# Fitting an antibody to an arginine-rich site

An arginine on a loop, with a tyrosine next door and more arginines nearby, marks this site on a PEP-utilizing enzyme from Rhodococcus pyridinivorans. The binder is an antibody Fv. Every structure and outcome here is a computed prediction, untested in the laboratory.

Target sequence: MNSNEVNSTMSGNWRVASPGEVRGRAVVVRSQVDLARVTPGSVLVATQTDVNYAAQMLTAAAVLTEDGGRYSHAAIFCRENAIPCMVGIEGLLDAVTDGAEIVVSTGNRTLEIREVQA

Starting antibody: VH: QVQLQESGPGLVAPSQSLSITCTVSGFSLTDVFMNWVRQPPGKGLEWLGMISNNGILDYNSALKSRLSISKDNSKSQVFLKMNSLHTDDTARYYCARETEYGLEYWGQGTTLTVSS VL: DIVLTQSPASLSASVGETVTITCRASGNIKNFLAWYQQKQGKSPQLLVYSASKLLDGVPSRFSGSGSGTQYSLKINSLQPEDFGSYYCQHDRQATTTFGGGTKLEIK

This is the structural model for those sequences.
Amino acid sequence: MNSNEVNSTMSGNWRVASPGEVRGRAVVVRSQVDLARVTPGSVLVATQTDVNYAAQMLTAAAVLTEDGGRYSHAAIFCRENAIPCMVGIEGLLDAVTDGAEIVVSTGNRTLEIREVQA
Amino acid sequence: QVQLQESGPGLVAPSQSLSITCTVSGFSLTDVFMNWVRQPPGKGLEWLGMISNNGILDYNSALKSRLSISKDNSKSQVFLKMNSLHTDDTARYYCARETEYGLEYWGQGTTLTVSS
Amino acid sequence: DIVLTQSPASLSASVGETVTITCRASGNIKNFLAWYQQKQGKSPQLLVYSASKLLDGVPSRFSGSGSGTQYSLKINSLQPEDFGSYYCQHDRQATTTFGGGTKLEIK
Repeated sequence: MNSNEVNSTMSGNWRVASPGEVRGRAVVVRSQVDLARVTPGSVLVATQTDVNYAAQMLTAAAVLTEDGGRYSHAAIFCRENAIPCMVGIEGLLDAVTDGAEIVVSTGNRTLEIREVQA
Repeated sequence: QVQLQESGPGLVAPSQSLSITCTVSGFSLTDVFMNWVRQPPGKGLEWLGMISNNGILDYNSALKSRLSISKDNSKSQVFLKMNSLHTDDTARYYCARETEYGLEYWGQGTTLTVSS
Repeated sequence: DIVLTQSPASLSASVGETVTITCRASGNIKNFLAWYQQKQGKSPQLLVYSASKLLDGVPSRFSGSGSGTQYSLKINSLQPEDFGSYYCQHDRQATTTFGGGTKLEIK
């Protein structure tokens, strides 16, 4: 019996702000109300972060941003707190559905995204 | 006090390999990202690569097949190796410590001349 | 990789003049751009980060600006110590690049 699972892999010339290898559930944060869904083990996915994200970033297993470079809030914060983080991931928010399982590899600069279509 | 000092062979023949060492003090290599940059005589800066605090590597895309960066945290040394040298590789080679602002701390650089 | 193109390649100016150096990116670098100064015979020194923010100790006569693909470094009221070469660098991608440089010479 075949499942309706959709799996994809992204790779790219992304900046590793803080190294790590993690697996977790994506929480796509488009507004502050979405931050409430970030729990320990979540992979926080956003366009960018700011000071209002700090508490949730500390609990996240990893932080991924579509915008950014070494000077972004996400990069600086995650480096200082040893939270796995990649920034500058072009197409990130288009590729990741909220709640998808993501395998993050900073060593390979890859994301494995696993979703089940109803 | 943060210090970086490059040392290398000075003169190398074409087709040989380069090995340059960056010796650092005033900080731990387990806390920082280190970068290599070169500058041919009279020309601009060219980024060569980076090694992260835990060993993640990035290389200049055009030079990737010839470059190898490594480090020894216990000796406070970062190494740059480059294979298959040719005269265009003649340059001053710098190591630089990355901060949240950019390449903030630089060594004095060491000159490599590739000549037969 | 994103390519940075600096202009002019060189310029001559007198002490007290104001100059502007430009850096154009082949793709949007979203203000992840730094400026470096290199005086003759010396190592590069970081001046500006995040396109417009000055590193501590950099004189306020320096200012960075721009967005998207177009960036500038402006030096007001040039001093003798400002002559040398200037480089932009992006950190938008893992493979960072420098611009080709601008040599600022005393007239």

Antibody residues are marked VH or VL and numbered sequentially along each chain. Unmarked residues, such as that loop arginine, R70, belong to the target. Each mutant is built on and compared with the working design, the best so far.

## The arginine cluster and its rim

Is VH E98D + VL R92L bad news for binding? Yes, predicted binding suffers. VH E98 forms salt bridges with R15, R70 and R79, while VL R92 pairs with E90 and hydrogen-bonds to the E66 and G68 backbone. The mutant cannot be placed reliably. Aspartate may fall short, and leucine cannot replace those polar bonds.

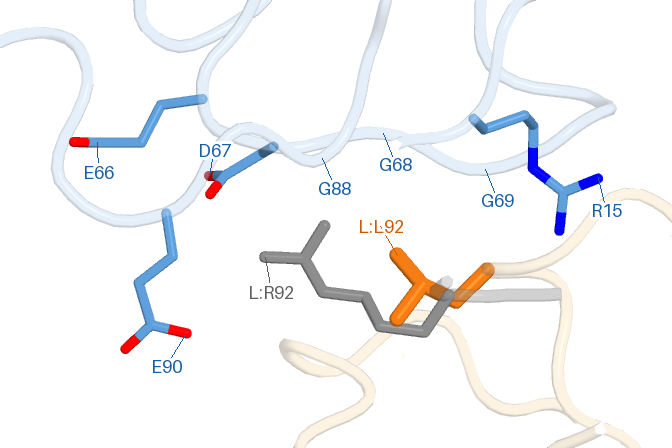
VL R92L near E66, G68 and E90, with the old side chain gray, the new one orange and target residues blue. Only one of the repeated predictions is pictured each time, with dashes for its possible hydrogen bonds; only those that persist from model to model count as bonds in the text.

Is VH D58Y + VH E98V deleterious? Yes, strongly so in the prediction, which finds no dependable arrangement. VH D58 pairs with R109, so both mutations remove an acid that faces arginine, probably spoiling the charge match.

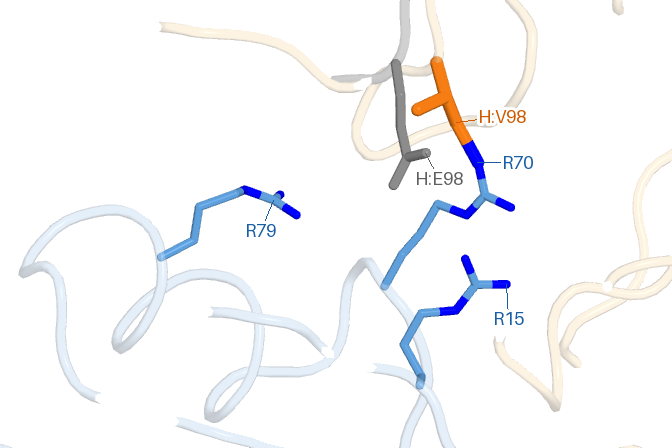
VH E98V beside R15, R70 and R79.

Does VH E98A + VL D91Y favour binding or disfavour it? The model disfavours it heavily and leaves the docking uncertain. Both acids form salt bridges with R70, and VL D91 also bonds to its backbone. Removing them together plausibly leaves that arginine's charge unanswered.

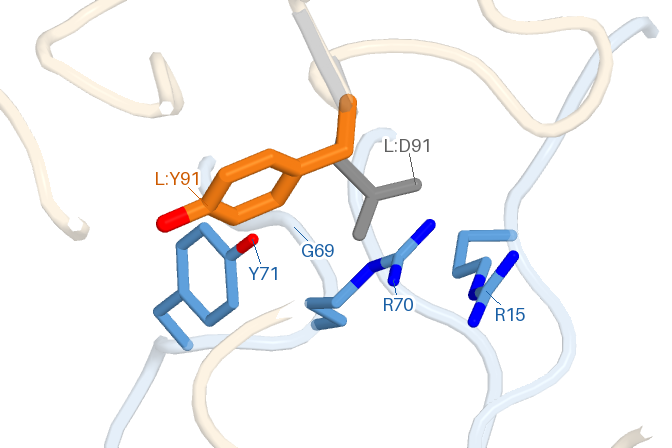
VL D91Y with R15, G69, R70 and Y71.

Is VH I56W bad news? Yes, binding is expected to weaken. This CDR-H2 isoleucine rests against P19. Tryptophan may be too bulky there, though no trustworthy structure emerges to confirm it.

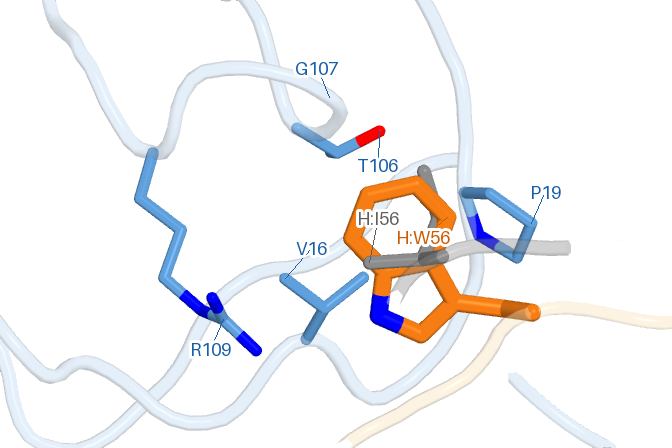
VH I56W near V16, P19 and R109.

Is VH F33L + VH S52W deleterious? No, it is predicted to be advantageous, and it becomes the working design. The old residues only graze the target. Now VH L33 lies against R70 and Y71, and VH W52 spreads across R15, V16, A17, R70 and R79.

The antibody also shifts, gaining a hydrogen bond from VH N53 to R79 and losing the salt bridge from VH E98 to R15. Broader packing may explain the gain, but this pair alone cannot assign the credit.

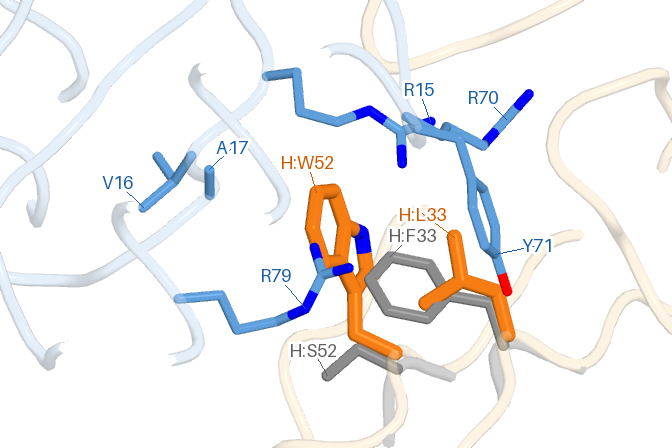
VH F33L + VH S52W among R15, V16, A17, R70, Y71 and R79.

## Around N13 and Y71

Does VH L57Q + VL A94L help binding or hinder it? It is predicted to hinder it greatly, with no clear bound position. VH L57 only brushes R109, but VL A94 nestles against N13 and R15 and bonds backbone to backbone with N13. A larger side chain could prise those backbones apart.

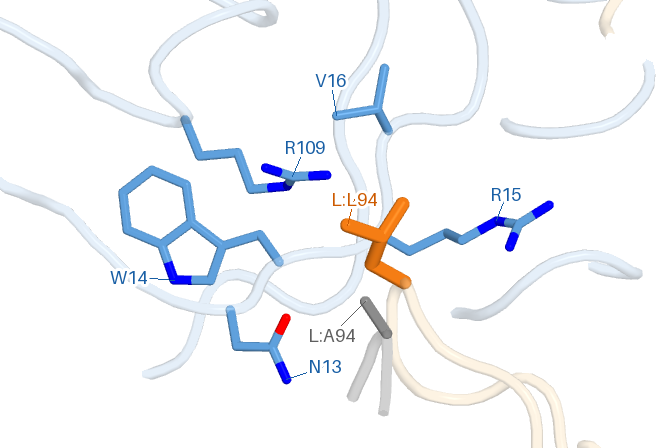
VL A94L beside N13, W14 and R15.

Is VH T99Y + VH E100I bad news? Yes, modelled binding suffers badly. In CDR-H3, VH T99 skims Y71 and VH E100 leans on it. An added ring and a branched hydrophobe might distort the loop, but the mutant's geometry is too uncertain to tell.

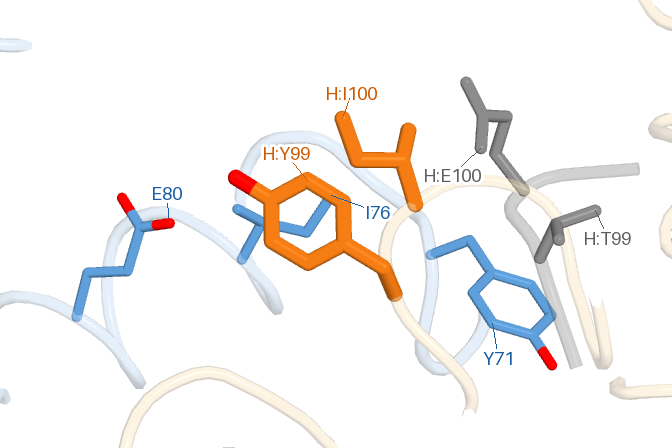
VH T99Y + VH E100I near Y71, I76 and E80.

Is VL T95L + VL T96S harmful? Yes, severely, according to the prediction, and the complex is poorly defined. VL T95 holds N13 through packing and hydrogen bonds, whereas VL T96 hardly reaches R70. Losing the VL T95 hydroxyl is a plausible cause, though it is not tested alone.

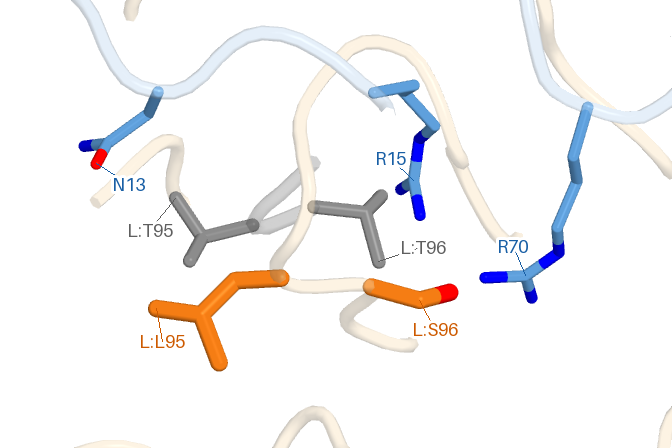
VL T95L + VL T96S with N13, R15 and R70.

Does VH N54D + VL Q93P favour binding or disfavour it? It sharply disfavours computed binding, leaving no convincing fit. VH N54 has only glancing contact with A17 and R79, while VL Q93 sits against N13. Proline restricts the backbone and removes its amide hydrogen, which could reshape CDR-L3.

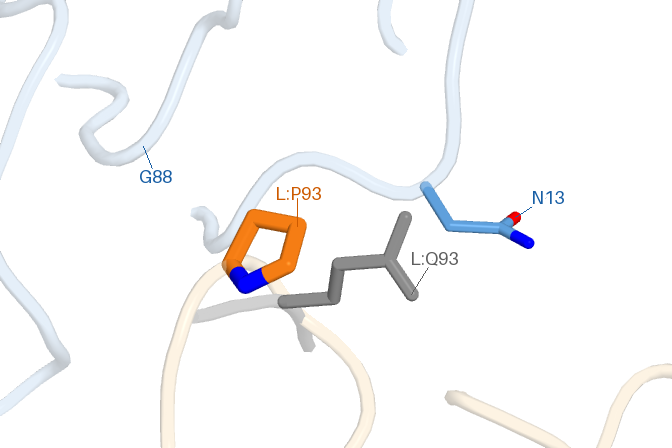
VL Q93P near N13 and G88.

## The glycine loop and the neighbouring strand

Is VL F32I + VL R92L bad news? Yes, predicted binding falls steeply. VL F32 covers D67 and G68, and VL R92 touches G88, bonds to the E66 backbone and pairs with E90. The mutant has no reliable placement, perhaps because it gives up both a flat ring and a charge pair.

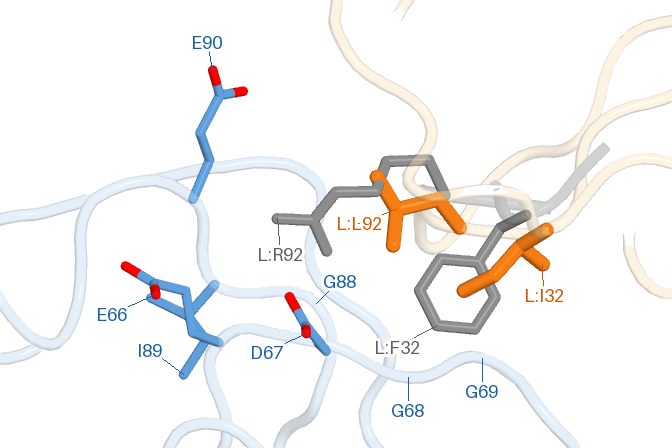
VL F32I + VL R92L beside E66, D67, G68, G88 and E90.

Is VL D91Y deleterious on its own? Yes, the predicted loss is large and the binding mode unresolved. In this working design the aspartate only skirts R15, G69 and R70, so direct contacts do not explain the result. A small acid may suit these positive surroundings better than a bulky ring.

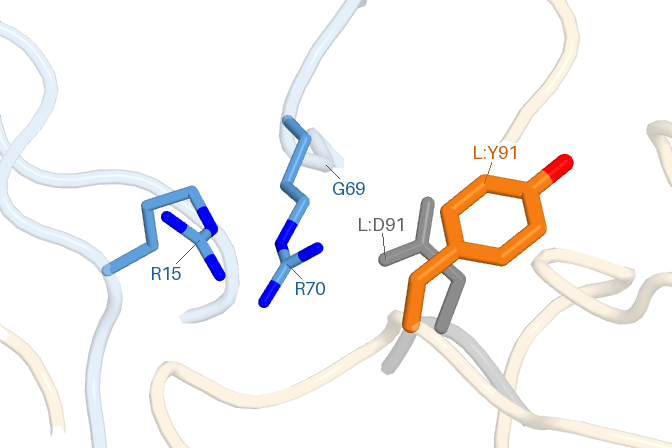
VL D91Y near R15, G69 and R70.

Does the reversion VH W52S favour binding or disfavour it? The prediction favours it, and it is carried forward. Serine makes no lasting contact, surrendering the tryptophan's spread over the R15 strand, R70 and R79. Elsewhere, VH N53 settles against R79 and VH L57 gains a backbone hydrogen bond to R109, although VL K30 loses a salt bridge with E66.

Removing bulk may let CDR-H2 seat better. The working design now differs from the start only by VH F33L, so that mutation is a predicted gain by itself.

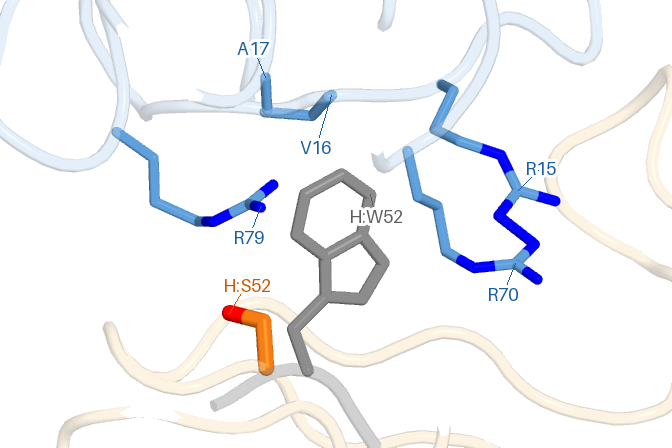
VH W52S with R15, V16, A17, R70 and R79.

Is VH T99A + VL F32I bad news? Yes, modelled binding declines. Locally, little changes: VH A99 skims Y71 as threonine does, and VL I32 keeps contact with G68 while adding G69. Despite some gains elsewhere, hydrogen bonds vanish between VH N53 and R79, VH N54 and A17, and VH E98 and Y71, suggesting an indirect cost.

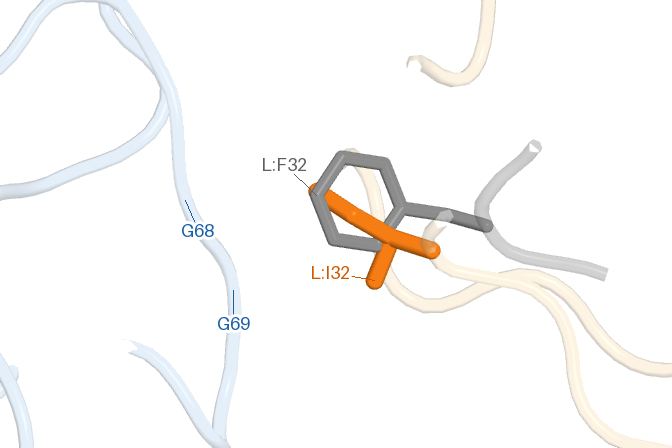
VL F32I beside G68 and G69.

Is VL D91Y + VL Q93Y deleterious? Yes, very much so in the model, which cannot settle on an orientation. In the working design VL D91 forms a salt bridge with R70, while VL Q93 meets N13 and makes a backbone hydrogen bond to R15. The tyrosines remove a charge and may crowd CDR-L3.

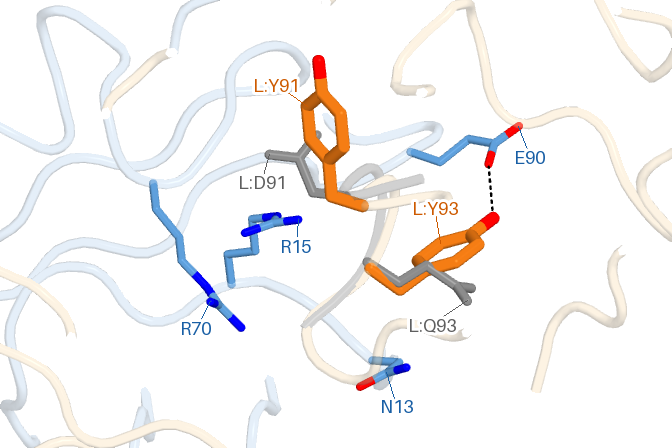
VL D91Y + VL Q93Y near N13, R15, R70 and E90.

Does VL Q93S + VL A94Q help or hinder? It greatly hinders predicted binding, and no credible complex results. Both original residues fit against N13 and make backbone hydrogen bonds to the target. Like leucine earlier, glutamine may be too large to replace VL A94, though neither is tested alone.

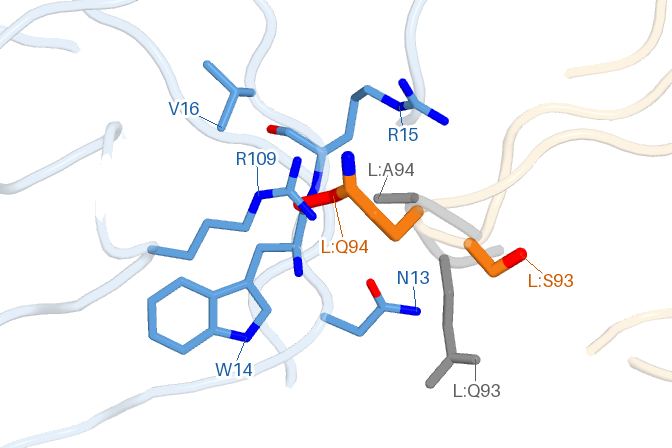
VL Q93S + VL A94Q beside N13, W14 and R15.

Is VH M50F + VL F32Y bad news? No, good news: predicted binding rises, and both mutations are kept. VH M50 has no persistent contact, whereas VH F50 presses against R70, as aromatic rings often do with arginine. VL Y32 keeps a ring against G68 and adds a hydrogen bond to its backbone, which glycine leaves accessible. VH N53 loses its hydrogen bond to R79, but either mutation, or both, may outweigh that.

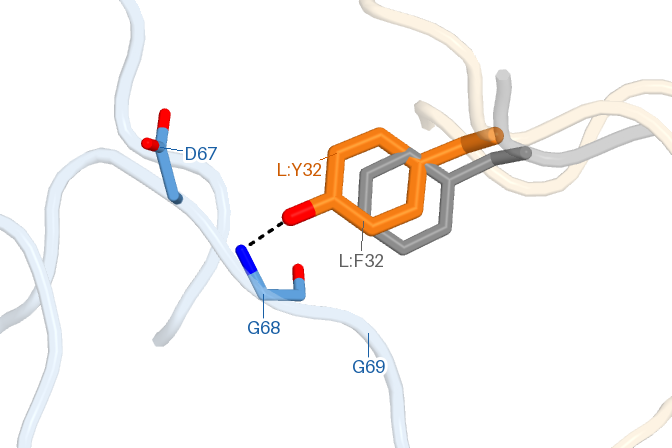
VL F32Y with D67, G68 and G69.

## The interface as a whole

The best design overall carries VH F33L + VH M50F + VL F32Y. It is predicted to bind far better than the start, with moderate confidence in the modelled interface.

Final antibody: VH: QVQLQESGPGLVAPSQSLSITCTVSGFSLTDVLMNWVRQPPGKGLEWLGFISNNGILDYNSALKSRLSISKDNSKSQVFLKMNSLHTDDTARYYCARETEYGLEYWGQGTTLTVSS VL: DIVLTQSPASLSASVGETVTITCRASGNIKNYLAWYQQKQGKSPQLLVYSASKLLDGVPSRFSGSGSGTQYSLKINSLQPEDFGSYYCQHDRQATTTFGGGTKLEIK

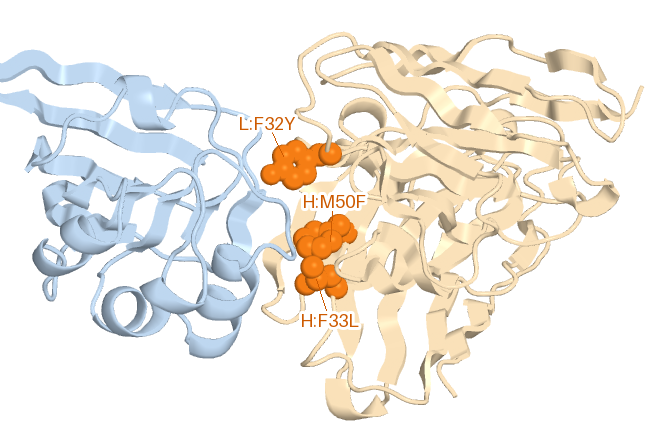
The final complex, with the target pale blue, the antibody pale orange and side chains that differ from the start as orange spheres.

The predictions favour acids facing the target's arginines: VH D58 at R70 and R109, VH E98 at R70, and VL D91 at R15. On the acidic side, around D67 and E90, they favour keeping the basic VL K30 and VL R92. Leucine at VH 33 supplies packing against R70, Y71 and R79. Phenylalanine at VH 50 and tyrosine at VL 32 are supported as a pair. Around N13, the preference is for keeping VL Q93, the small VL A94 and the hydrogen-bonding VL T95.

They argue against stripping out those charges, adding bulk or proline to CDR-L3, or putting tryptophan at VH 56. Even at VH 52, where tryptophan touches much more of the target, they prefer the small serine.